Our target is Immunity protein 10 from Micromonosporaceae, or possibly one domain of it: MPIEFVAHVTGVDDEDCLVAGIAERADGTGRALIFQAGQEPPDDQDVRLGLDTYCLVTENHGTAYGCVRELTIDGDRLHLEVSADALDDLGLTDTAIRVRLAVPPASIEVLRDHLGRILIYGRADARPAVLRL

Our starting binder is a nanobody: EVQLVESGGGLVQPGRSLTLSCAASGFNVWLYIVGWYRQAPGKQRELVAAIELGVPEYADSVKGRFTISRDNAKNSIYLQMNSLRPEDTALYYCARSHPRRRLSDKTYWGQGTQVTVSS

Predicted structure:
Amino acid sequence: MPIEFVAHVTGVDDEDCLVAGIAERADGTGRALIFQAGQEPPDDQDVRLGLDTYCLVTENHGTAYGCVRELTIDGDRLHLEVSADALDDLGLTDTAIRVRLAVPPASIEVLRDHLGRILIYGRADARPAVLRL
Amino acid sequence: EVQLVESGGGLVQPGRSLTLSCAASGFNVWLYIVGWYRQAPGKQRELVAAIELGVPEYADSVKGRFTISRDNAKNSIYLQMNSLRPEDTALYYCARSHPRRRLSDKTYWGQGTQVTVSS
Repeated sequence: MPIEFVAHVTGVDDEDCLVAGIAERADGTGRALIFQAGQEPPDDQDVRLGLDTYCLVTENHGTAYGCVRELTIDGDRLHLEVSADALDDLGLTDTAIRVRLAVPPASIEVLRDHLGRILIYGRADARPAVLRL
Repeated sequence: EVQLVESGGGLVQPGRSLTLSCAASGFNVWLYIVGWYRQAPGKQRELVAAIELGVPEYADSVKGRFTISRDNAKNSIYLQMNSLRPEDTALYYCARSHPRRRLSDKTYWGQGTQVTVSS
């Protein structure tokens, strides 16, 4: 059963590193998806430790690296597919996540821009097979 | 520019309550680890409470007495301090850090607000 929610909050940041977030409620409760990547290429230690990709963080601190298989944004609808082996790490019950972005169109445009930069960070084989922003 | 501005400190009697506020600008508080640290005279700065996404964490010495909260719409962080004790006397700092320290090891600090618990 796909996970479905309405996001009333989005945010991005590219000062220190690349961050893009999608959250259900402004009070910090409910579902959240945070995508993170560095500004500089991964170093040798990152590669050795398997930290040479973007990561995804969920509302309960679940974290998985290089786990996005598909991400599409069509208008105000976002579809995310994560790899099955990331489910336990992310605390998710299904690989399919569907979000309605109940935020201004300008916020969706900013989100598209940051996600496009985040999801290609690091090891090429961790990039989503489908990325349509 | 990242800024954290604390307020709400003061002199209170033991057993009383106090609410600290931190107004953040230049970043979205919900995208980072945000929280409160304190430093008593002659001591190291220590974690009091932090919140990442919806999950708070507390120092053992304040569990059950202090509550951290976040208002994403006001981009602000709060610390509700109940049942205050003299050992809670300290300069309290609002702070921001990145949950992935390998991506950024930078911590941003406010200037602090003094809490004094005395008879």

Let's look at the site, numbering each chain sequentially rather than by an antibody scheme. The target's strands offer a largely nonpolar surface, including Val9, Val19, Gly21, Ala23 and Ile34. Around it lie the acidic Asp13 and Asp16, a loop from Glu59 to His61, and a helix bearing Gln45, Asp46 and Leu49. The nanobody meets this site with all three binding loops, CDR1, CDR2 and CDR3. All structures and outcomes here come from computed predictions, not measured affinities. Each round edits the best design so far, the incumbent.

We begin with L53K in CDR2, and predicted binding is far weaker. Leu53 rests against the target's Ile34 and Glu59; with lysine, the model cannot place the binder reliably. A charge is probably costly beside Ile34, even with a glutamate nearby.

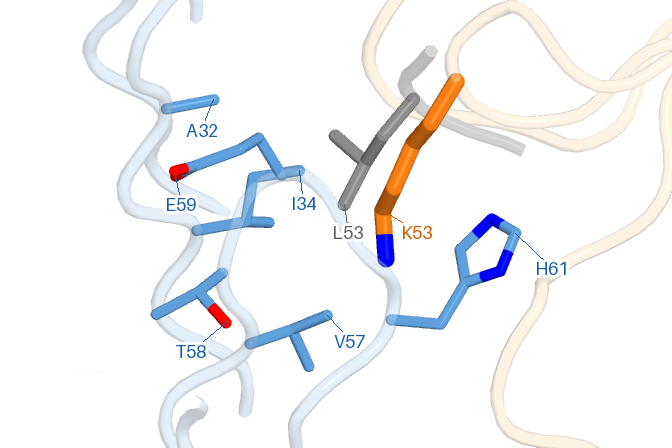
L53K near the target's Ile34 and Glu59, with the old side chain gray, the new one orange and target residues blue. Here and below, any dashes link polar atoms that lie close in one sampled model; the text goes by what most predictions agree on, which may be fewer bonds.

Round two tries E52H, also in CDR2, and the score is essentially unchanged. Histidine keeps the packing and backbone hydrogen bond to the target's His61 and adds another hydrogen bond to it. The extra contact brings no evident benefit, so the incumbent stays.

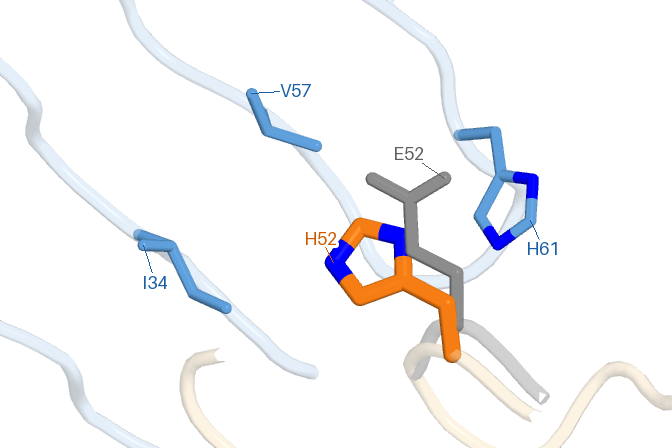
E52H beside the target's His61.

Round three pairs L31G in CDR1 with R100W in CDR3 and underperforms badly in silico. Leu31 covers the target's Gly11, Val12, Val19 and Ile34, while Arg100 meets its Cys55 and Thr63. No dependable complex emerges. Stripping away the leucine's nonpolar surface could explain that, but so could tryptophan's bulk.

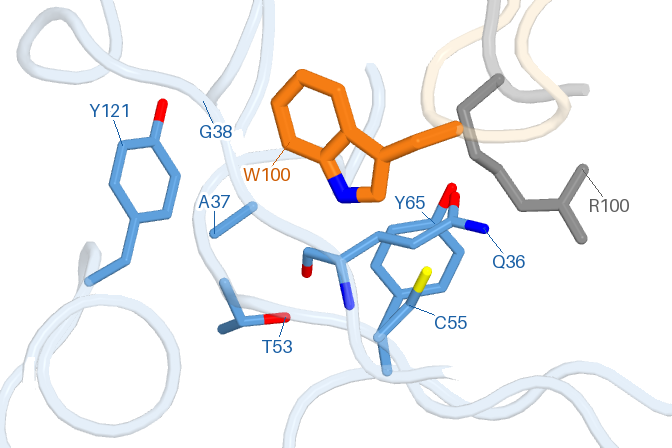
R100W among the target's Gln36, Cys55 and Tyr65.

Next come L53G and R100P, which are predicted to impair binding severely. Again the binder's placement is uncertain. Glycine has no side chain to offer the target's Ile34, and proline restricts the backbone and cannot reproduce arginine's hydrogen bond to the target's Thr63. Either might be responsible.

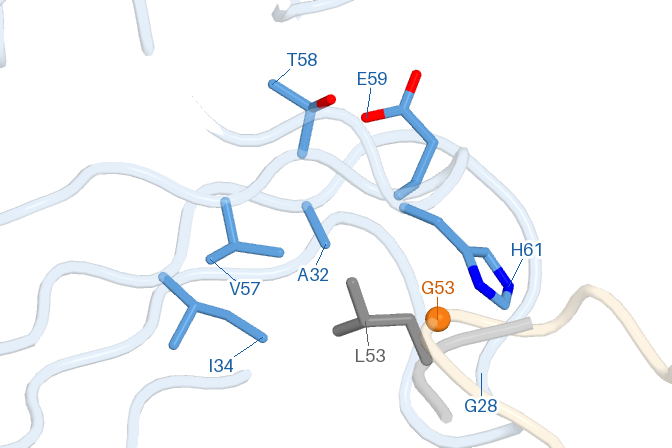
L53G near the target's Ile34 and Glu59.

Round five, L53H with V55T in CDR2, is inferior by the score. His53 still touches the target's Ile34 and Glu59 and also reaches Val57. Thr55 gives up the target's Asn60 but hydrogen-bonds to His61. Perhaps those additions cannot repay placing a more polar group against Ile34.

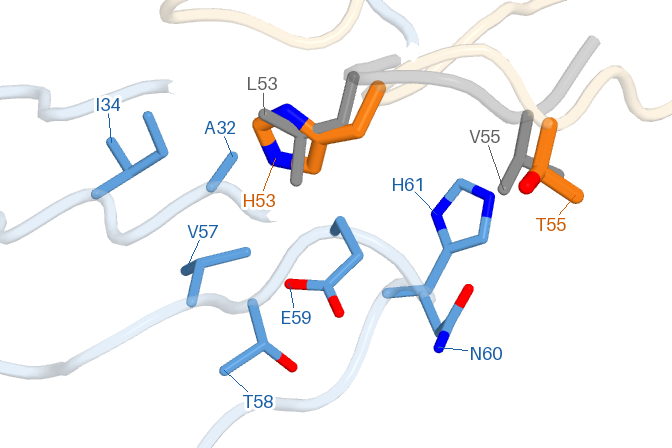
L53H and V55T with the target's Ile34, Val57, Glu59 and His61.

In round six, R100V and L103P in CDR3 give a predicted gain. Val100 loses arginine's hydrogen bond but nestles against the target's Cys55, Thr63 and Tyr65. Where Leu103 touched the target's Cys17 and Ala37, Pro103 meets Gln45, Leu49 and Leu51. A stiffer loop with compact nonpolar residues may suit this region, although the binder's Arg102 loses its salt bridge to the target's Asp46. Both replacements enter the incumbent, sharing the credit.

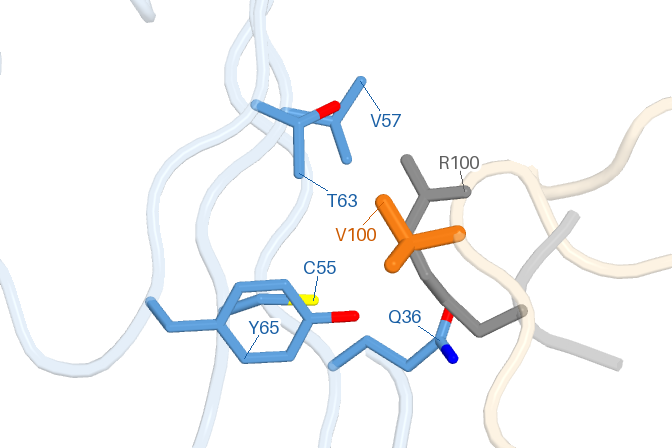
R100V with the target's Cys55, Thr63 and Tyr65.

Round seven makes S104K and D105Y in CDR3 and scores about level. Ser104 only grazes the target's Asp46, whereas lysine forms salt bridges with Asp43 and Asp46. Position 105 has no lasting contact either way. Meanwhile, the binder's Pro99 and Val100 lose packing, which may cancel the electrostatic benefit. Neither replacement is kept.

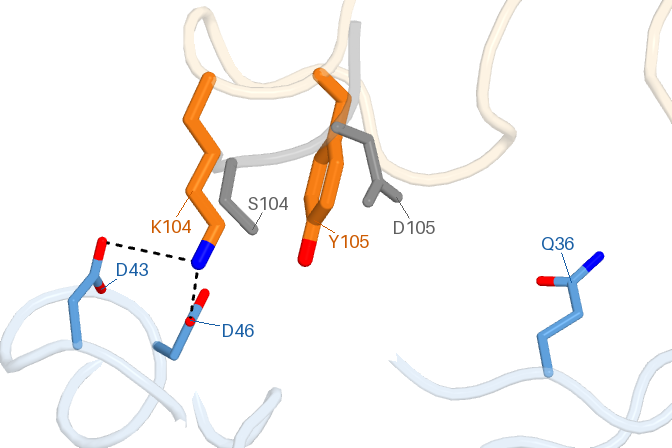
S104K and D105Y with the target's Asp43 and Asp46.

With W30Y in CDR1 and H98T in CDR3, round eight produces a large predicted loss. Trp30 spreads across the target's Val9, Thr10, Gly11, Gly21 and Ala23; the smaller tyrosine misses Thr10 and Gly11. Thr98 only brushes the target's Cys17, where histidine sat snugly. Both changes thin the interface, so both may contribute.

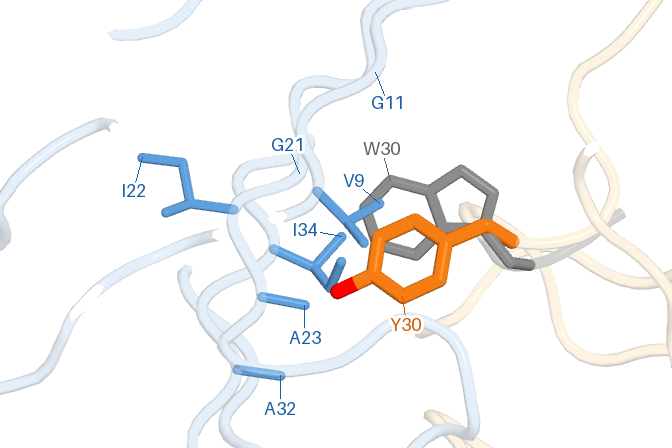
W30Y over the target's Val9, Gly21 and Ala23.

Round nine, N28Q in CDR1 with G54Q in CDR2, outperforms the incumbent in silico. Gln28 gives up asparagine's hydrogen bonds to the target's Val12 and Asp13. But where Gly54 made hardly any contact, glutamine reaches the backbone of the target's Gly30 with a hydrogen bond and lies against Glu59. That suggests a useful new foothold, though the pair cannot be separated. Both carry forward.

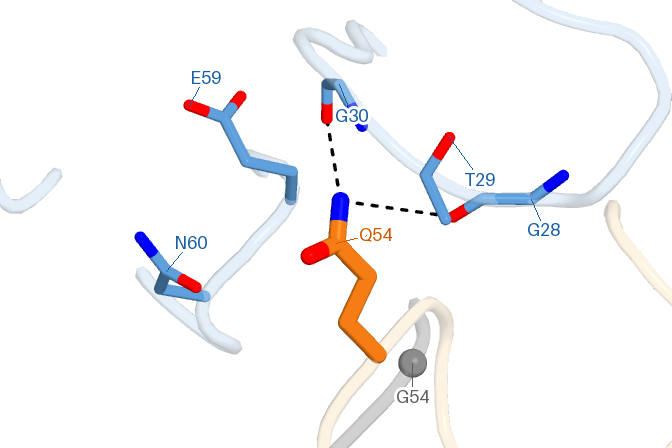
G54Q near the target's Gly30 and Glu59, with the old binder laid onto the new pose.

Round ten brings W30Q and, in CDR3, P99Y, and predicted binding is much weaker. Gln30 loses the tryptophan's broad footprint and merely skims the target's Ile34. Pro99 touched the target's Gln36; Tyr99 makes a backbone hydrogen bond there and leans on Ile34 and Val57. Those contacts apparently do not make up for the lost tryptophan ring, the lost proline rigidity, or both.

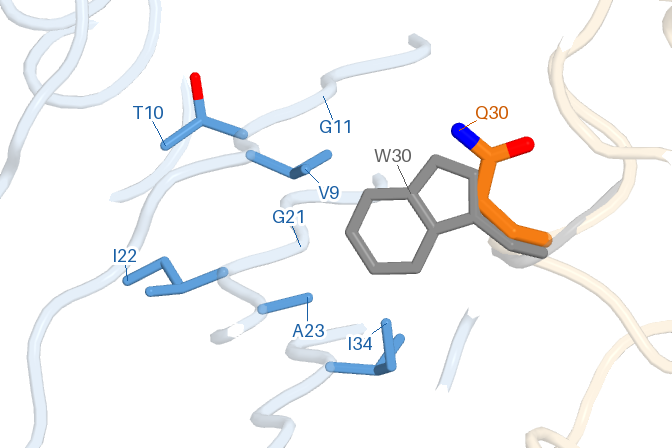
W30Q with the target's Val9, Gly21 and Ile34.

In round eleven, L31I and S104T are predicted to impair binding. Isoleucine keeps the target's Val12 and Val19 but loses Gly11, and Thr104 drops an already faint contact with the target's Asp46. Isoleucine branches closer to the backbone than leucine, so shape may matter here as well as hydrophobicity.

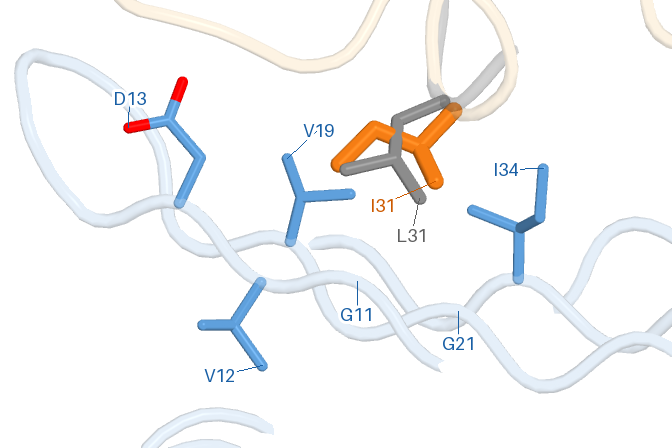
L31I beside the target's Gly11, Val12 and Val19.

Round twelve combines L31W with P99H and is far inferior by the score. Trp31 leaves the target's Val12 and Val19 for the surface that Trp30 occupies, and Trp30 loses the target's Thr10, Gly21 and Ile22. The two rings seem to compete for one patch. Position 99 also shifts from the target's Gln36 to Val57 and may share the blame.

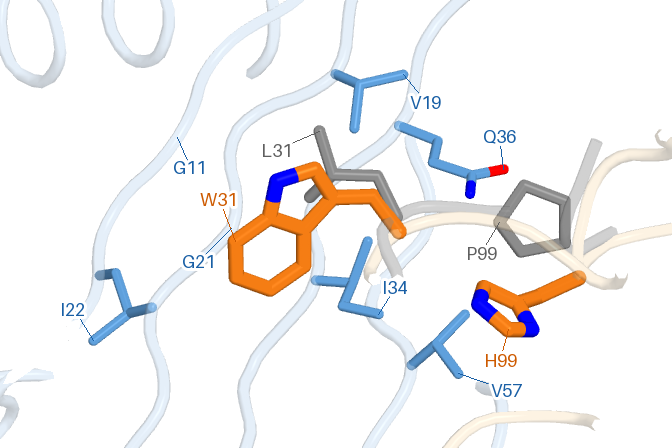
L31W and P99H with the target's Gly21, Ile22, Ile34 and Val57.

For Y32F in CDR1 and E52A in CDR2, round thirteen, predicted binding is stronger. Phe32 rests against the target's Asp13 without tyrosine's hydrogen bond, and Ala52 likewise touches the target's His61 without glutamate's. Elsewhere, Trp30 gains the target's Ile34, and Pro99's backbone hydrogen-bonds to the target's His61. Shedding polar groups may make the interface cheaper to bury. Both replacements join the incumbent.

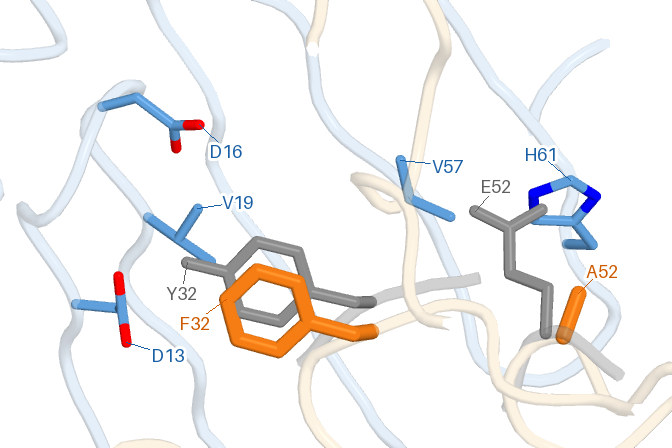
Y32F and E52A with the target's Asp13, Val19 and His61.

Round fourteen, Q28T with V100Q, underperforms in silico. Position 28 goes from marginal contact to nothing steady. Gln100 preserves valine's contacts with the target's Gln36, Cys55 and Thr63, even adding a hydrogen bond to Thr63. The contacts do not explain this loss.

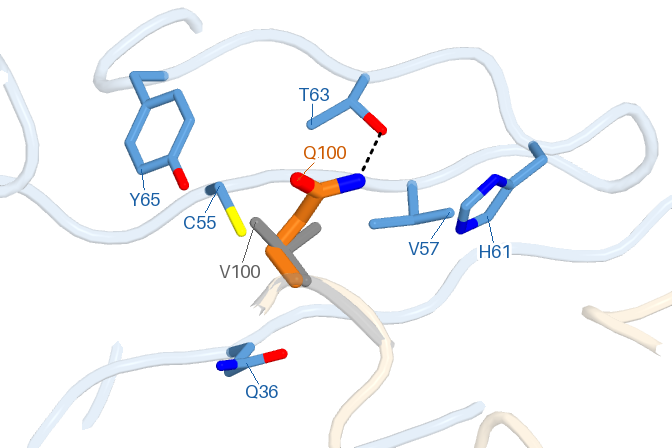
V100Q with the target's Gln36, Cys55 and Thr63.

Q54H and V100Y follow in round fifteen and yield a predicted loss. His54 stays against the target's Glu59 but lacks Gln54's hydrogen bonds to the backbone of Gly28, Gly30 and Glu59. Tyr100 trades the target's Thr63 for Tyr65, while Pro103 comes away from the target's Leu49 and Leu51. Both the missing bonds and a loop displaced by the larger ring are plausible causes.

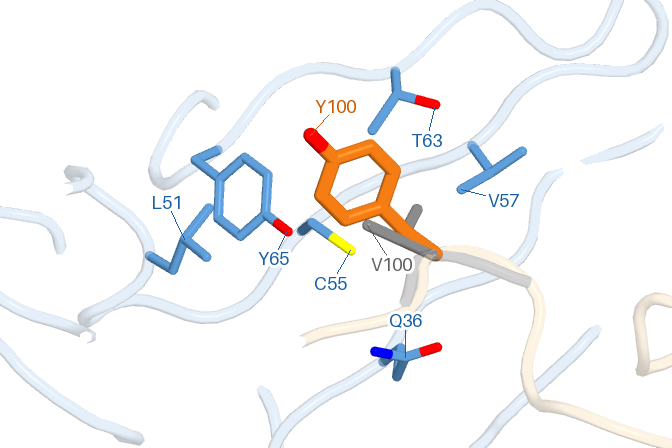
V100Y among the target's Leu51, Cys55 and Tyr65.

Round sixteen tests V55H and V100S, leaving predicted binding about the same. Position 55 moves from the target's Asn60 to His61. Ser100 gives up valine's packing but hydrogen-bonds with the target's Gln36 and Tyr65. A small polar residue thus seems tolerable there, at least in this pairing. The incumbent stands.

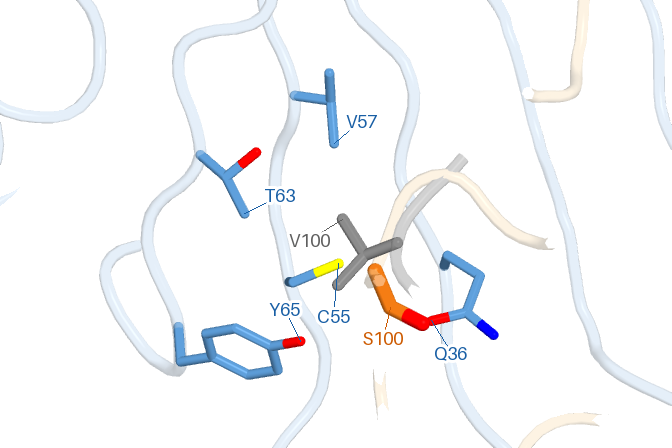
V100S with the target's Gln36 and Tyr65.

In round seventeen, W30L with K106E in CDR3 is inferior by the score. Of the tryptophan's whole patch, leucine retains only the target's Val9. Position 106 scarcely reaches the target's Asp16 with either charge. Lost coverage is the more visible explanation, although an added negative charge near an acidic target could also hurt.

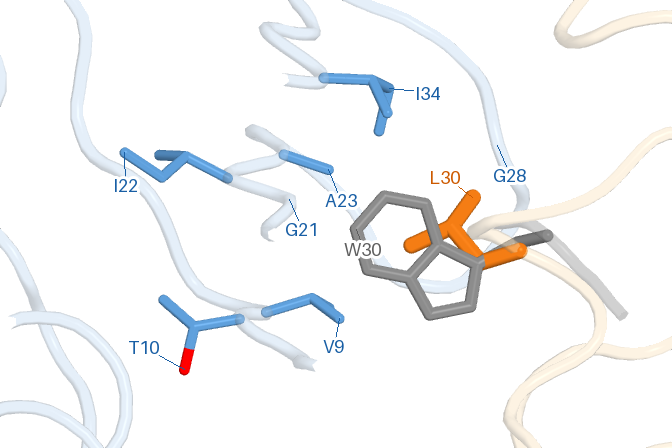
W30L over the target's Val9, Gly21 and Ala23.

Round eighteen makes H98N alone and is predicted to improve binding. Asparagine keeps the hydrogen bond to the target's Asp16 and the contact with Cys17, but no longer presses against Asp16. The binder's Arg96 switches its salt bridge from the target's Asp16 to Asp13, and Pro99 gains the target's Val19. The smaller side chain may let CDR3 settle better, despite bringing the binder's Asp105 near the like-charged Asp16. The replacement is kept.

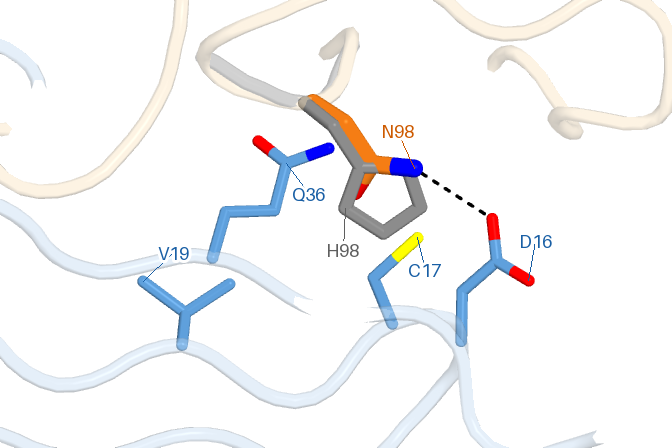
H98N beside the target's Asp16, Cys17 and Val19.

That gives us the overall best design, far superior to the start by the score and with a confidently predicted interface. It carries N28Q, Y32F, E52A, G54Q, H98N, R100V and L103P.

Here is its sequence: EVQLVESGGGLVQPGRSLTLSCAASGFQVWLFIVGWYRQAPGKQRELVAAIALQVPEYADSVKGRFTISRDNAKNSIYLQMNSLRPEDTALYYCARSNPVRRPSDKTYWGQGTQVTVSS

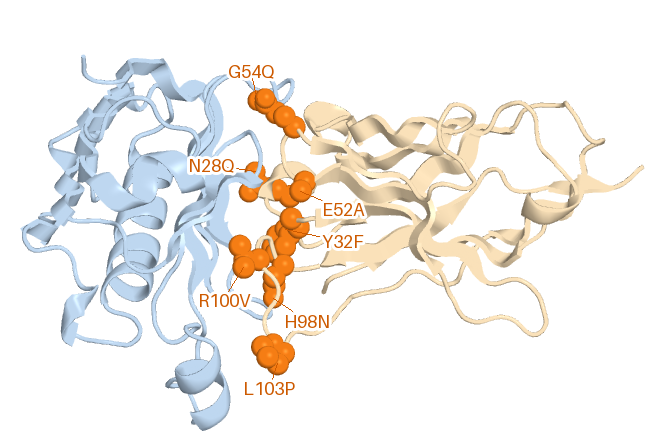
The whole final complex, with the target pale blue, the binder pale orange and side chains that differ from the start as orange spheres.

So what does this target want? The predictions favor a nonpolar core on its strands: a broad tryptophan at binder position 30, with leucines at 31 and 53. Around that core they favor Phe32 together with Ala52, and a glutamine at 54 that can reach the target's backbone. In CDR3, they favor asparagine at 98 to hydrogen-bond with the target's Asp16, a compact residue at 100, and prolines at 99 and 103, with Arg96 and Arg102 meeting the target's Asp13 and Asp46.

Most of these preferences rest on paired replacements; the cleanest evidence is for Asn98 and against Lys53. The predictions also argue against shrinking position 30, reshaping 31, making 53 polar or putting a large ring at 100, and they give no reason to trade close packing for an extra salt bridge.